Mutating a nanobody against a Vibrionaceae phage protein

The target is a phage protein from Vibrionaceae: MSEIIEQIEWLKRQFSSEAKKVRTNARERINYTYYKRVIENTKRKHPNDPLLDGLDVLLFEFYMLAEEYNG

The starting nanobody, numbered sequentially like the target, is: QVQLVESGGGLVQAGGSLRLSCAASGYLSSFYVMGWYRQAPGKERELVAGIVIRSGTTYYADSVKGRFTISRDNAKNTVYLQMNSLKPEDTAVYYCAAYNSGDDPAAYWGQGTQVTVSS

A model of the two together, with the target as the first chain:
């Protein structure tokens, strides 16, 4: 399994965990900046890989979740 | 100032189709990702479909794959959601959203458009 696929799957699991915090009204803040950095580093290591476009949508979801929750 | 205006919602019978439009007040190329969220009463808001503006890559929630298609028309600065084979479970307010990630990240939301699917 490629490093990119493993990173995508890990990020999806993290999103599910963060979304659960919103659903259960947990007090922990969502660290959007951390996920942005992880995604940017992955893109830098694998420039022009079309699988990385999926990470752009996931970063969008992290931002929207964080804006709603951390607000 | 960025404005997103949705249109195309309404009442439709199960199995029917609707096309939602999201007109942006500026160029679509000024956004990184655009997409459609929906929220039904008593439920969480969810991303239904998204599109990476630069590449055209699309995303769909599992619940709508094969039935919904997101697309864009750069000349009209408009993003569309074609919704086919509609189910009562698709009933929700649909929101167009746009996102920029750069050094100053920002999100933009439309006002929402109601979609009601009767059985």
């Amino acid at each position: 399994m490629s490093e990119i696929i493993e990173q995508i799957e890990w990020l999806k699991r993290q999103f599910s965990s963060e979304a659960k915090k919103v659903r259960t009204n947990a007090r922990e803040r969502i660290n959007y900046t951390y996920y942005k950095r992880v995604i940017e580093n992955t893109k830098r290591k694998h420039p022009n890989d079309p699988l990385l476009d999926g990470l752009d949508v996931l970063l969008f979801e992290f931002y929207m979740l964080a804006e709603e929750y951390n607000g | 100032q960025v404005q997103l205006v949705e249109s195309g919602g309404g009442l439709v019978q199960a199995g029917g189709s609707l096309r939602l439009s999201c007109a942006a007040s500026g160029y679509l190329s000024s956004f990184y990702v655009m997409g459609w969220y929906r929220q039904a009463p008593g439920k969480e808001r969810e991303l239904v479909a998204g599109i990476v503006i630069r590449s055209g890559t699309t995303y769909y929630a599992d619940s709508v794959k094969g039935r919904f298609t997101i697309s864009r028309d750069n000349a009209k600065n408009t993003v569309y959601l074609q919704m086919n084979s509609l189910k009562p479970e698709d009933t929700a307010v649909y929101y167009c959203a746009a996102y920029n990630s750069g050094d100053d990240p920002a999100a933009y939301w439309g006002q929402g458009t109601q979609v009601t699917v009767s059985s």

All structures and binding outcomes here are computational estimates, and none has been measured.

The first mutant is Y99W+P105M, in the nanobody's CDR3. Y99 hydrogen-bonds to target Y32 and lies against L59, F60 and Y63, while P105 touches both target tyrosines. The mutant is predicted to bind more weakly than the start. It has no reliable pose, so neither mutation can be singled out.

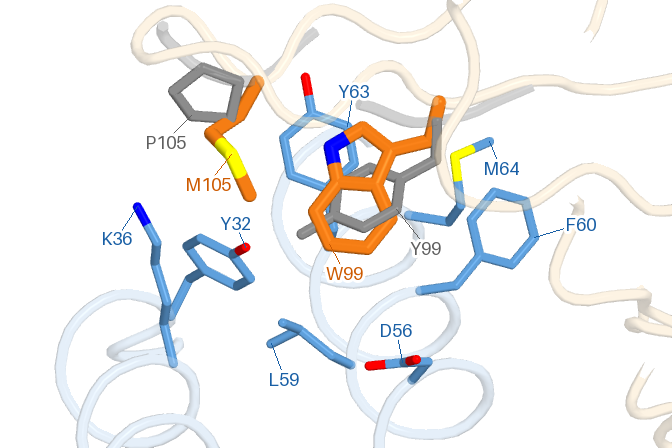
Y99W+P105M near target Y32, L59, F60 and Y63, with old side chains gray, new ones orange and target residues blue. In every panel, a dashed line is a polar contact in that particular model; some don't hold up in repeat predictions, and the text doesn't count them.

Y32D+Y99F+S101K also begins from the starting design. The nanobody's own Y32, in CDR1, hydrogen-bonds to target K43 and D56, Y99 sits as before, and the backbone of S101 bonds to target K36. The result is a large predicted gain, and all three mutations enter the running best. D32 makes no lasting contact. F99 gives up its hydrogen bond but keeps the hydrophobic contacts, and K101 forms a salt bridge with target D56, despite nearing K43. That charge pair may help, though the three effects cannot be separated.

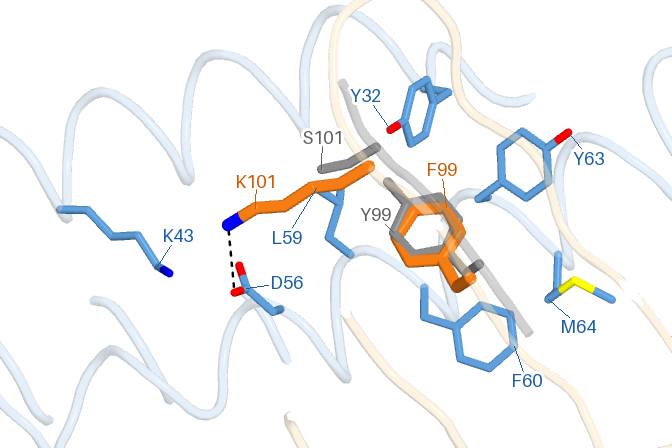
Y99F and S101K with target K43, D56, L59, F60 and Y63.

A97T+G102E changes two CDR3 residues: A97 rests on target F60, and G102 only grazes target Y32 and K36. The modelled interaction gets stronger, and both mutations are carried forward. T97 reaches target M64 as well as F60, plausibly filling more hydrophobic surface. E102 pairs with target K36, though close to acidic E40. Elsewhere, framework R45 gains a salt bridge to target E67, while K101 loses its bridge to D56 and nanobody D103 loses one to K36.

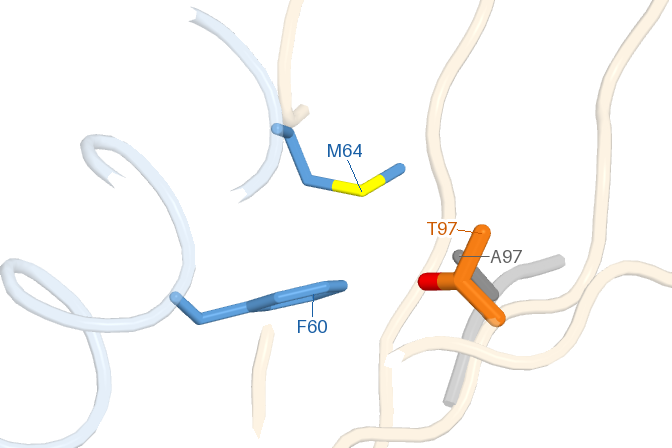
A97T beside target F60 and M64.

In F99P+A106R, the ring covering target L59, F60 and Y63 is replaced, along with a CDR3 alanine that touches Y63 and bonds to it through the backbone. This mutant ranks far lower, with no dependable pose. Proline cannot cover the same surface, and arginine may crowd Y63.

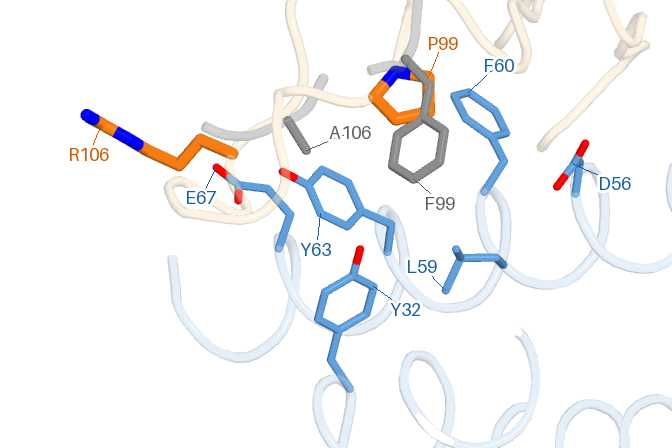
F99P+A106R near target L59, F60, Y63 and E67.

Next is T57S+T97E+E102D. T57 in CDR2 hydrogen-bonds to target D53, T97 touches F60 and M64, and E102 pairs with K36. The predicted loss is large. S57 and E97 keep their predecessors' partners, but E97 sets a charge against hydrophobic residues, which is probably costly. The shorter D102 hardly reaches K36, and nanobody R45 loses its contacts with target M64, E67 and E68.

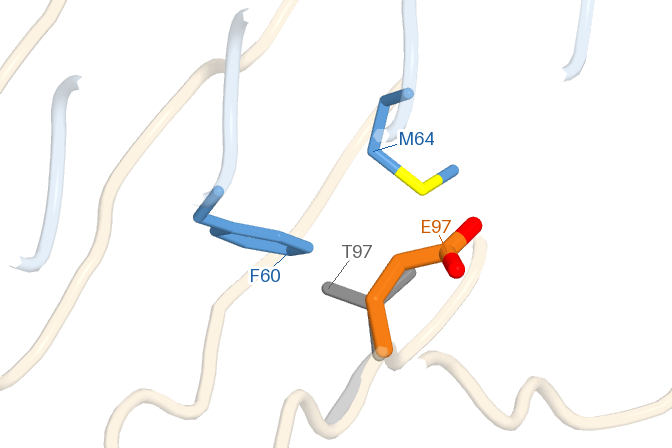
T97E beside target F60 and M64.

R54D+F99R reverses a CDR2 charge lying near target K43 and replaces the ring over L59, F60 and Y63. Binding is predicted to be much weaker, and no trustworthy pose emerges. Removing a like-charge pair looks sensible, but any benefit may be swamped by putting arginine on a hydrophobic patch.

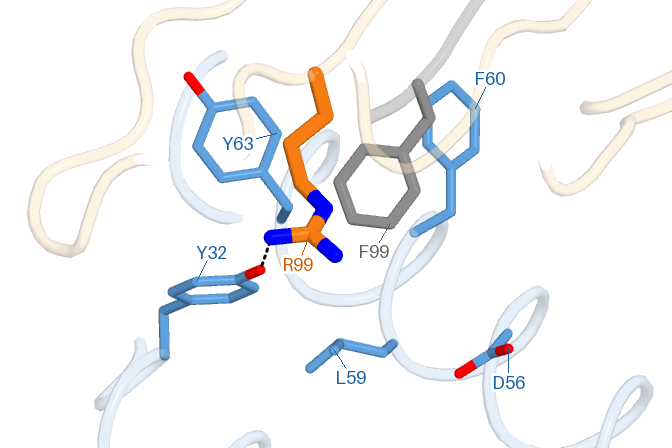
F99R among target Y32, D56, L59, F60 and Y63.

S55D+A107G alters a CDR2 serine that hydrogen-bonds to target D53 and a CDR3 alanine nestled against Y63 and M64. The modelled interaction gets far weaker, and the nanobody's placement becomes uncertain. Aspartate would likely repel D53, while glycine removes a small hydrophobic contact.

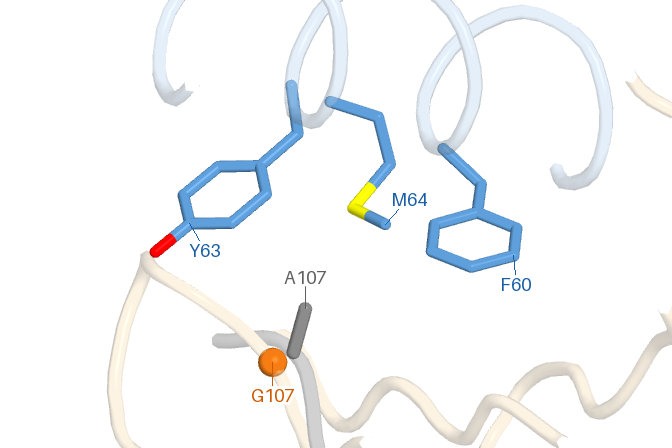
A107G, overlaid on the running best's pose, with target F60, Y63 and M64.

V52N+E102Q replaces a CDR2 valine that merely brushes target D53, D56 and V57, and neutralizes the partner of K36. It ranks lower. N52 adds hydrogen bonds to target D56 and the backbone of D53, but Q102 has little contact with K36, and nanobody D32 now lies near the like-charged D56. The new bonds apparently fail to offset these costs.

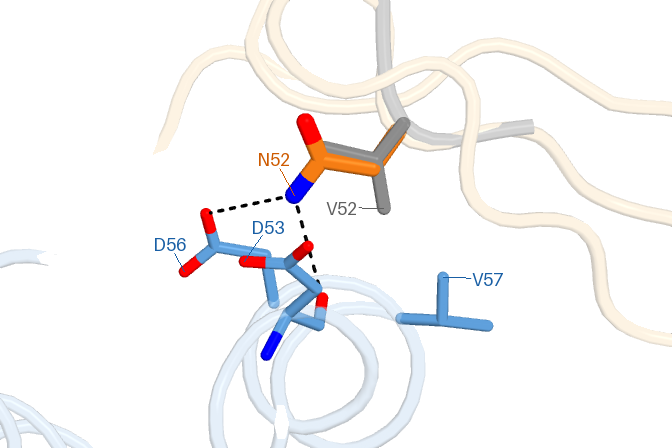
V52N with target D53, D56 and V57.

In V33H+K101Y, the CDR1 valine being replaced touches target D56, V57 and F60, and the lysine lies along L59 with its backbone bonded to K36. A large predicted loss follows, without a credible pose. Either ring might be too bulky for its site.

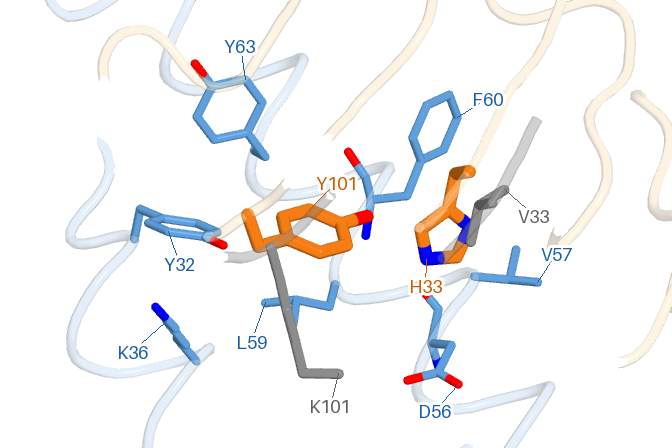
V33H+K101Y near target K36, D56, V57, L59 and F60.

S55G+P105I+A107F removes the hydroxyl bonded to target D53, swaps a proline now only skimming Y63, and enlarges the alanine against Y63 and M64. The mutant is predicted to bind far more weakly and finds no convincing placement. Phenylalanine may not fit where alanine did, but the lost hydrogen bond or an altered loop could also be responsible.

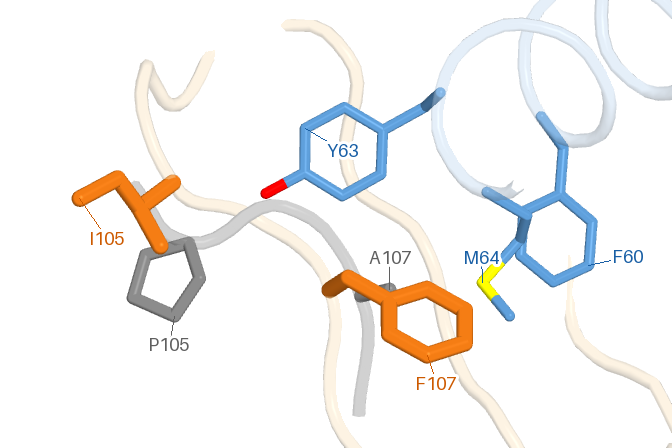
P105I and A107F near target F60, Y63 and M64.

S55E+F99M again changes the serine bonded to target D53 and the ring over L59, F60 and Y63. It ranks much lower, and its pose is unresolved. Glutamate would bring a like charge to D53, and flexible methionine may be a poor substitute for a flat ring.

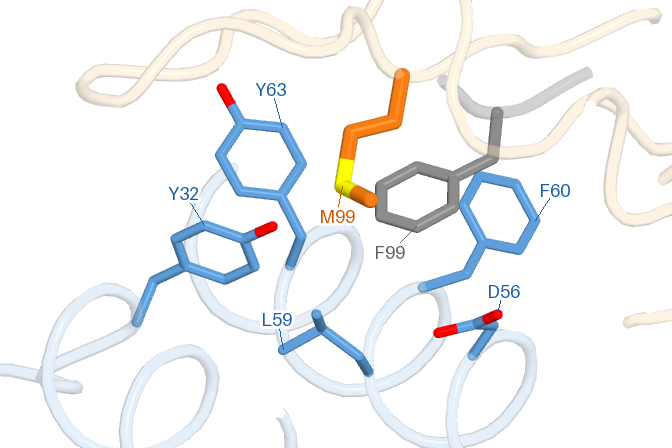
F99M near target L59, F60 and Y63.

F99L+K101N+A107P changes three CDR3 residues that together touch target K36, L59, F60, Y63 and M64. The predicted loss is again large, with no reliable structure to inspect. Leucine and asparagine may cover less hydrophobic surface, and proline could distort the loop.

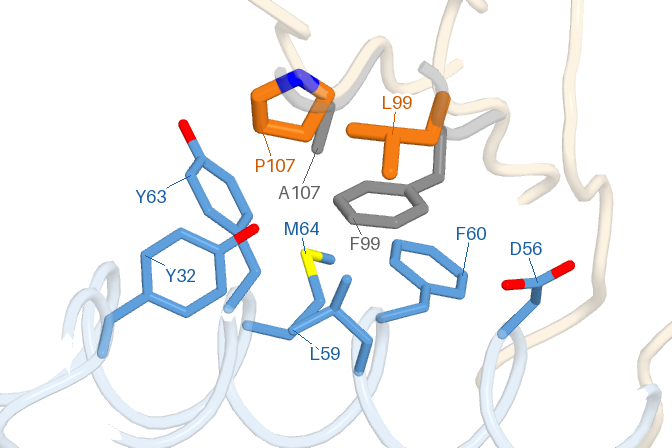
F99L and A107P, overlaid on the running best's pose, with target L59, F60, Y63 and M64.

F99W+E102G enlarges the ring over target L59, F60 and Y63 and removes the side chain paired with K36. Predicted binding is essentially unchanged, and the running best stays. W99 touches the same three residues, while G102 scarcely meets K36. Either the salt bridge is dispensable or tryptophan compensates for it. Since tryptophan fits here, P105M becomes the likelier culprit in the first mutant, although the background differs.

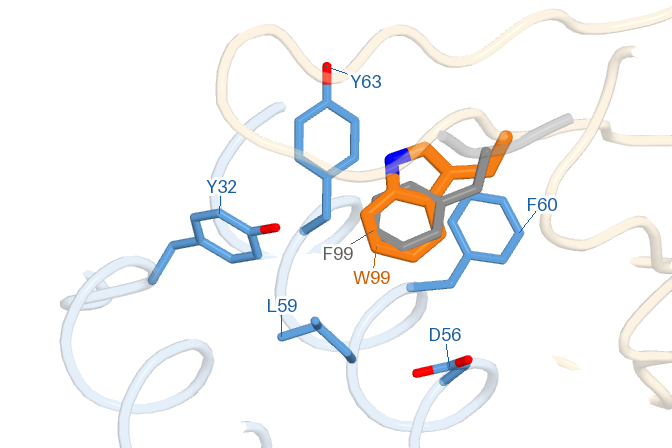
F99W against target L59, F60 and Y63.

F99Y+K101S restores two starting residues, replacing the phenylalanine on the hydrophobic patch and the lysine along target L59. The modelled interaction gets weaker. Y99 regains its hydrogen bond to target Y32, and S101 keeps the backbone bond to K36 but no longer touches L59. This suggests that F99, K101 or both contributed to the earlier gain.

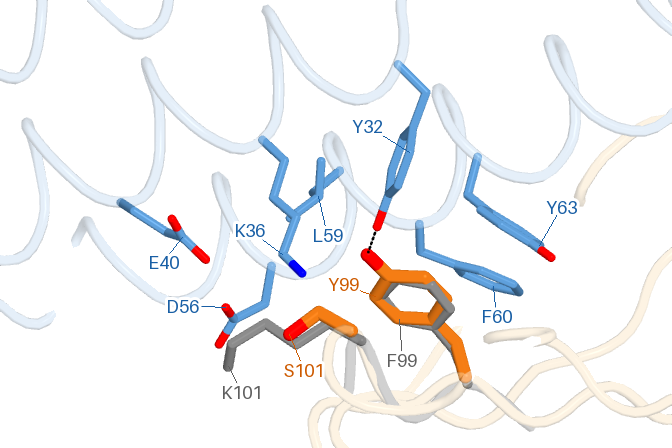
F99Y+K101S with target Y32, K36, L59, F60 and Y63.

Y59P+K101R changes a CDR2 tyrosine resting on target V57 and the lysine beside L59. The mutant ranks lower. P59 still touches V57, and R101 contacts K36 and L59 and forms a salt bridge with D56, though near K43. The contacts do not clearly explain the drop, but proline may strain the nanobody's strand.

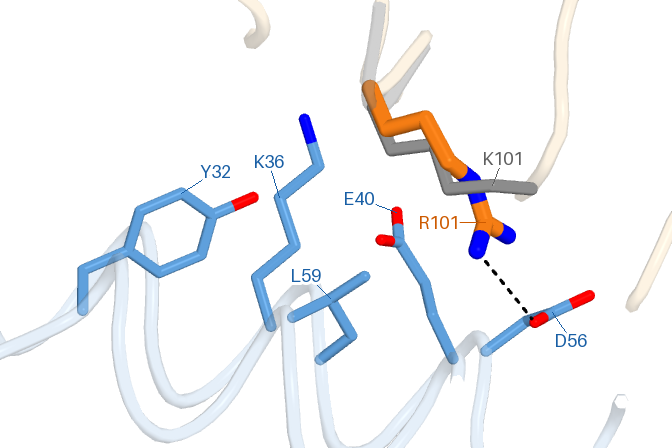
K101R with target K36, D56 and L59.

Y59K+K101W+A106V replaces the nanobody residues touching target V57, L59 and Y63, respectively. It is predicted to bind much more weakly and yields no dependable pose. Added bulk at 101 or 106 could disturb CDR3, and lysine may suit V57 poorly.

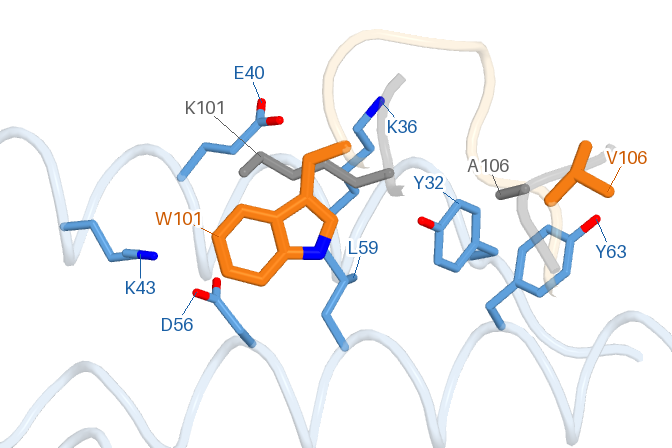
K101W and A106V, overlaid on the running best's pose, with target K36, L59 and Y63.

The best design overall is Y32D+A97T+Y99F+S101K+G102E, which ranks far above the start and has a confidently predicted interface. Its sequence is: QVQLVESGGGLVQAGGSLRLSCAASGYLSSFDVMGWYRQAPGKERELVAGIVIRSGTTYYADSVKGRFTISRDNAKNTVYLQMNSLKPEDTAVYYCTAFNKEDDPAAYWGQGTQVTVSS

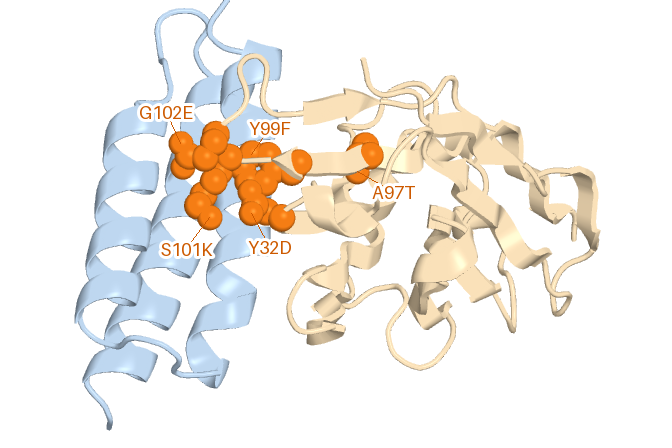
The final complex, with the target pale blue, the nanobody pale orange and the mutated side chains as orange spheres.

The predictions favor a binder that covers the target's helical hydrophobic patch of L59, F60, Y63 and M64. They favor an aromatic residue at nanobody position 99, phenylalanine or possibly tryptophan, with compact, uncharged neighbors V33, T97, A106 and A107, and framework Y37 and W109 completing the cover. Around the patch, the favored design offers the S55 and T57 hydroxyls to target D53, R45 to E67 and E68, and Y59 to V57. K101 lies along target L59, and E102 pairs with K36, although that bridge may be optional.

Because every mutant combined mutations, the cautions are inferences. The predictions disfavor non-aromatic residues at 99, charge against the hydrophobic patch, acids at 55 facing target D53, rings at 101, and changes to the alanines at 106 and 107. Extra hydrogen bonds or salt bridges do not by themselves ensure a predicted gain.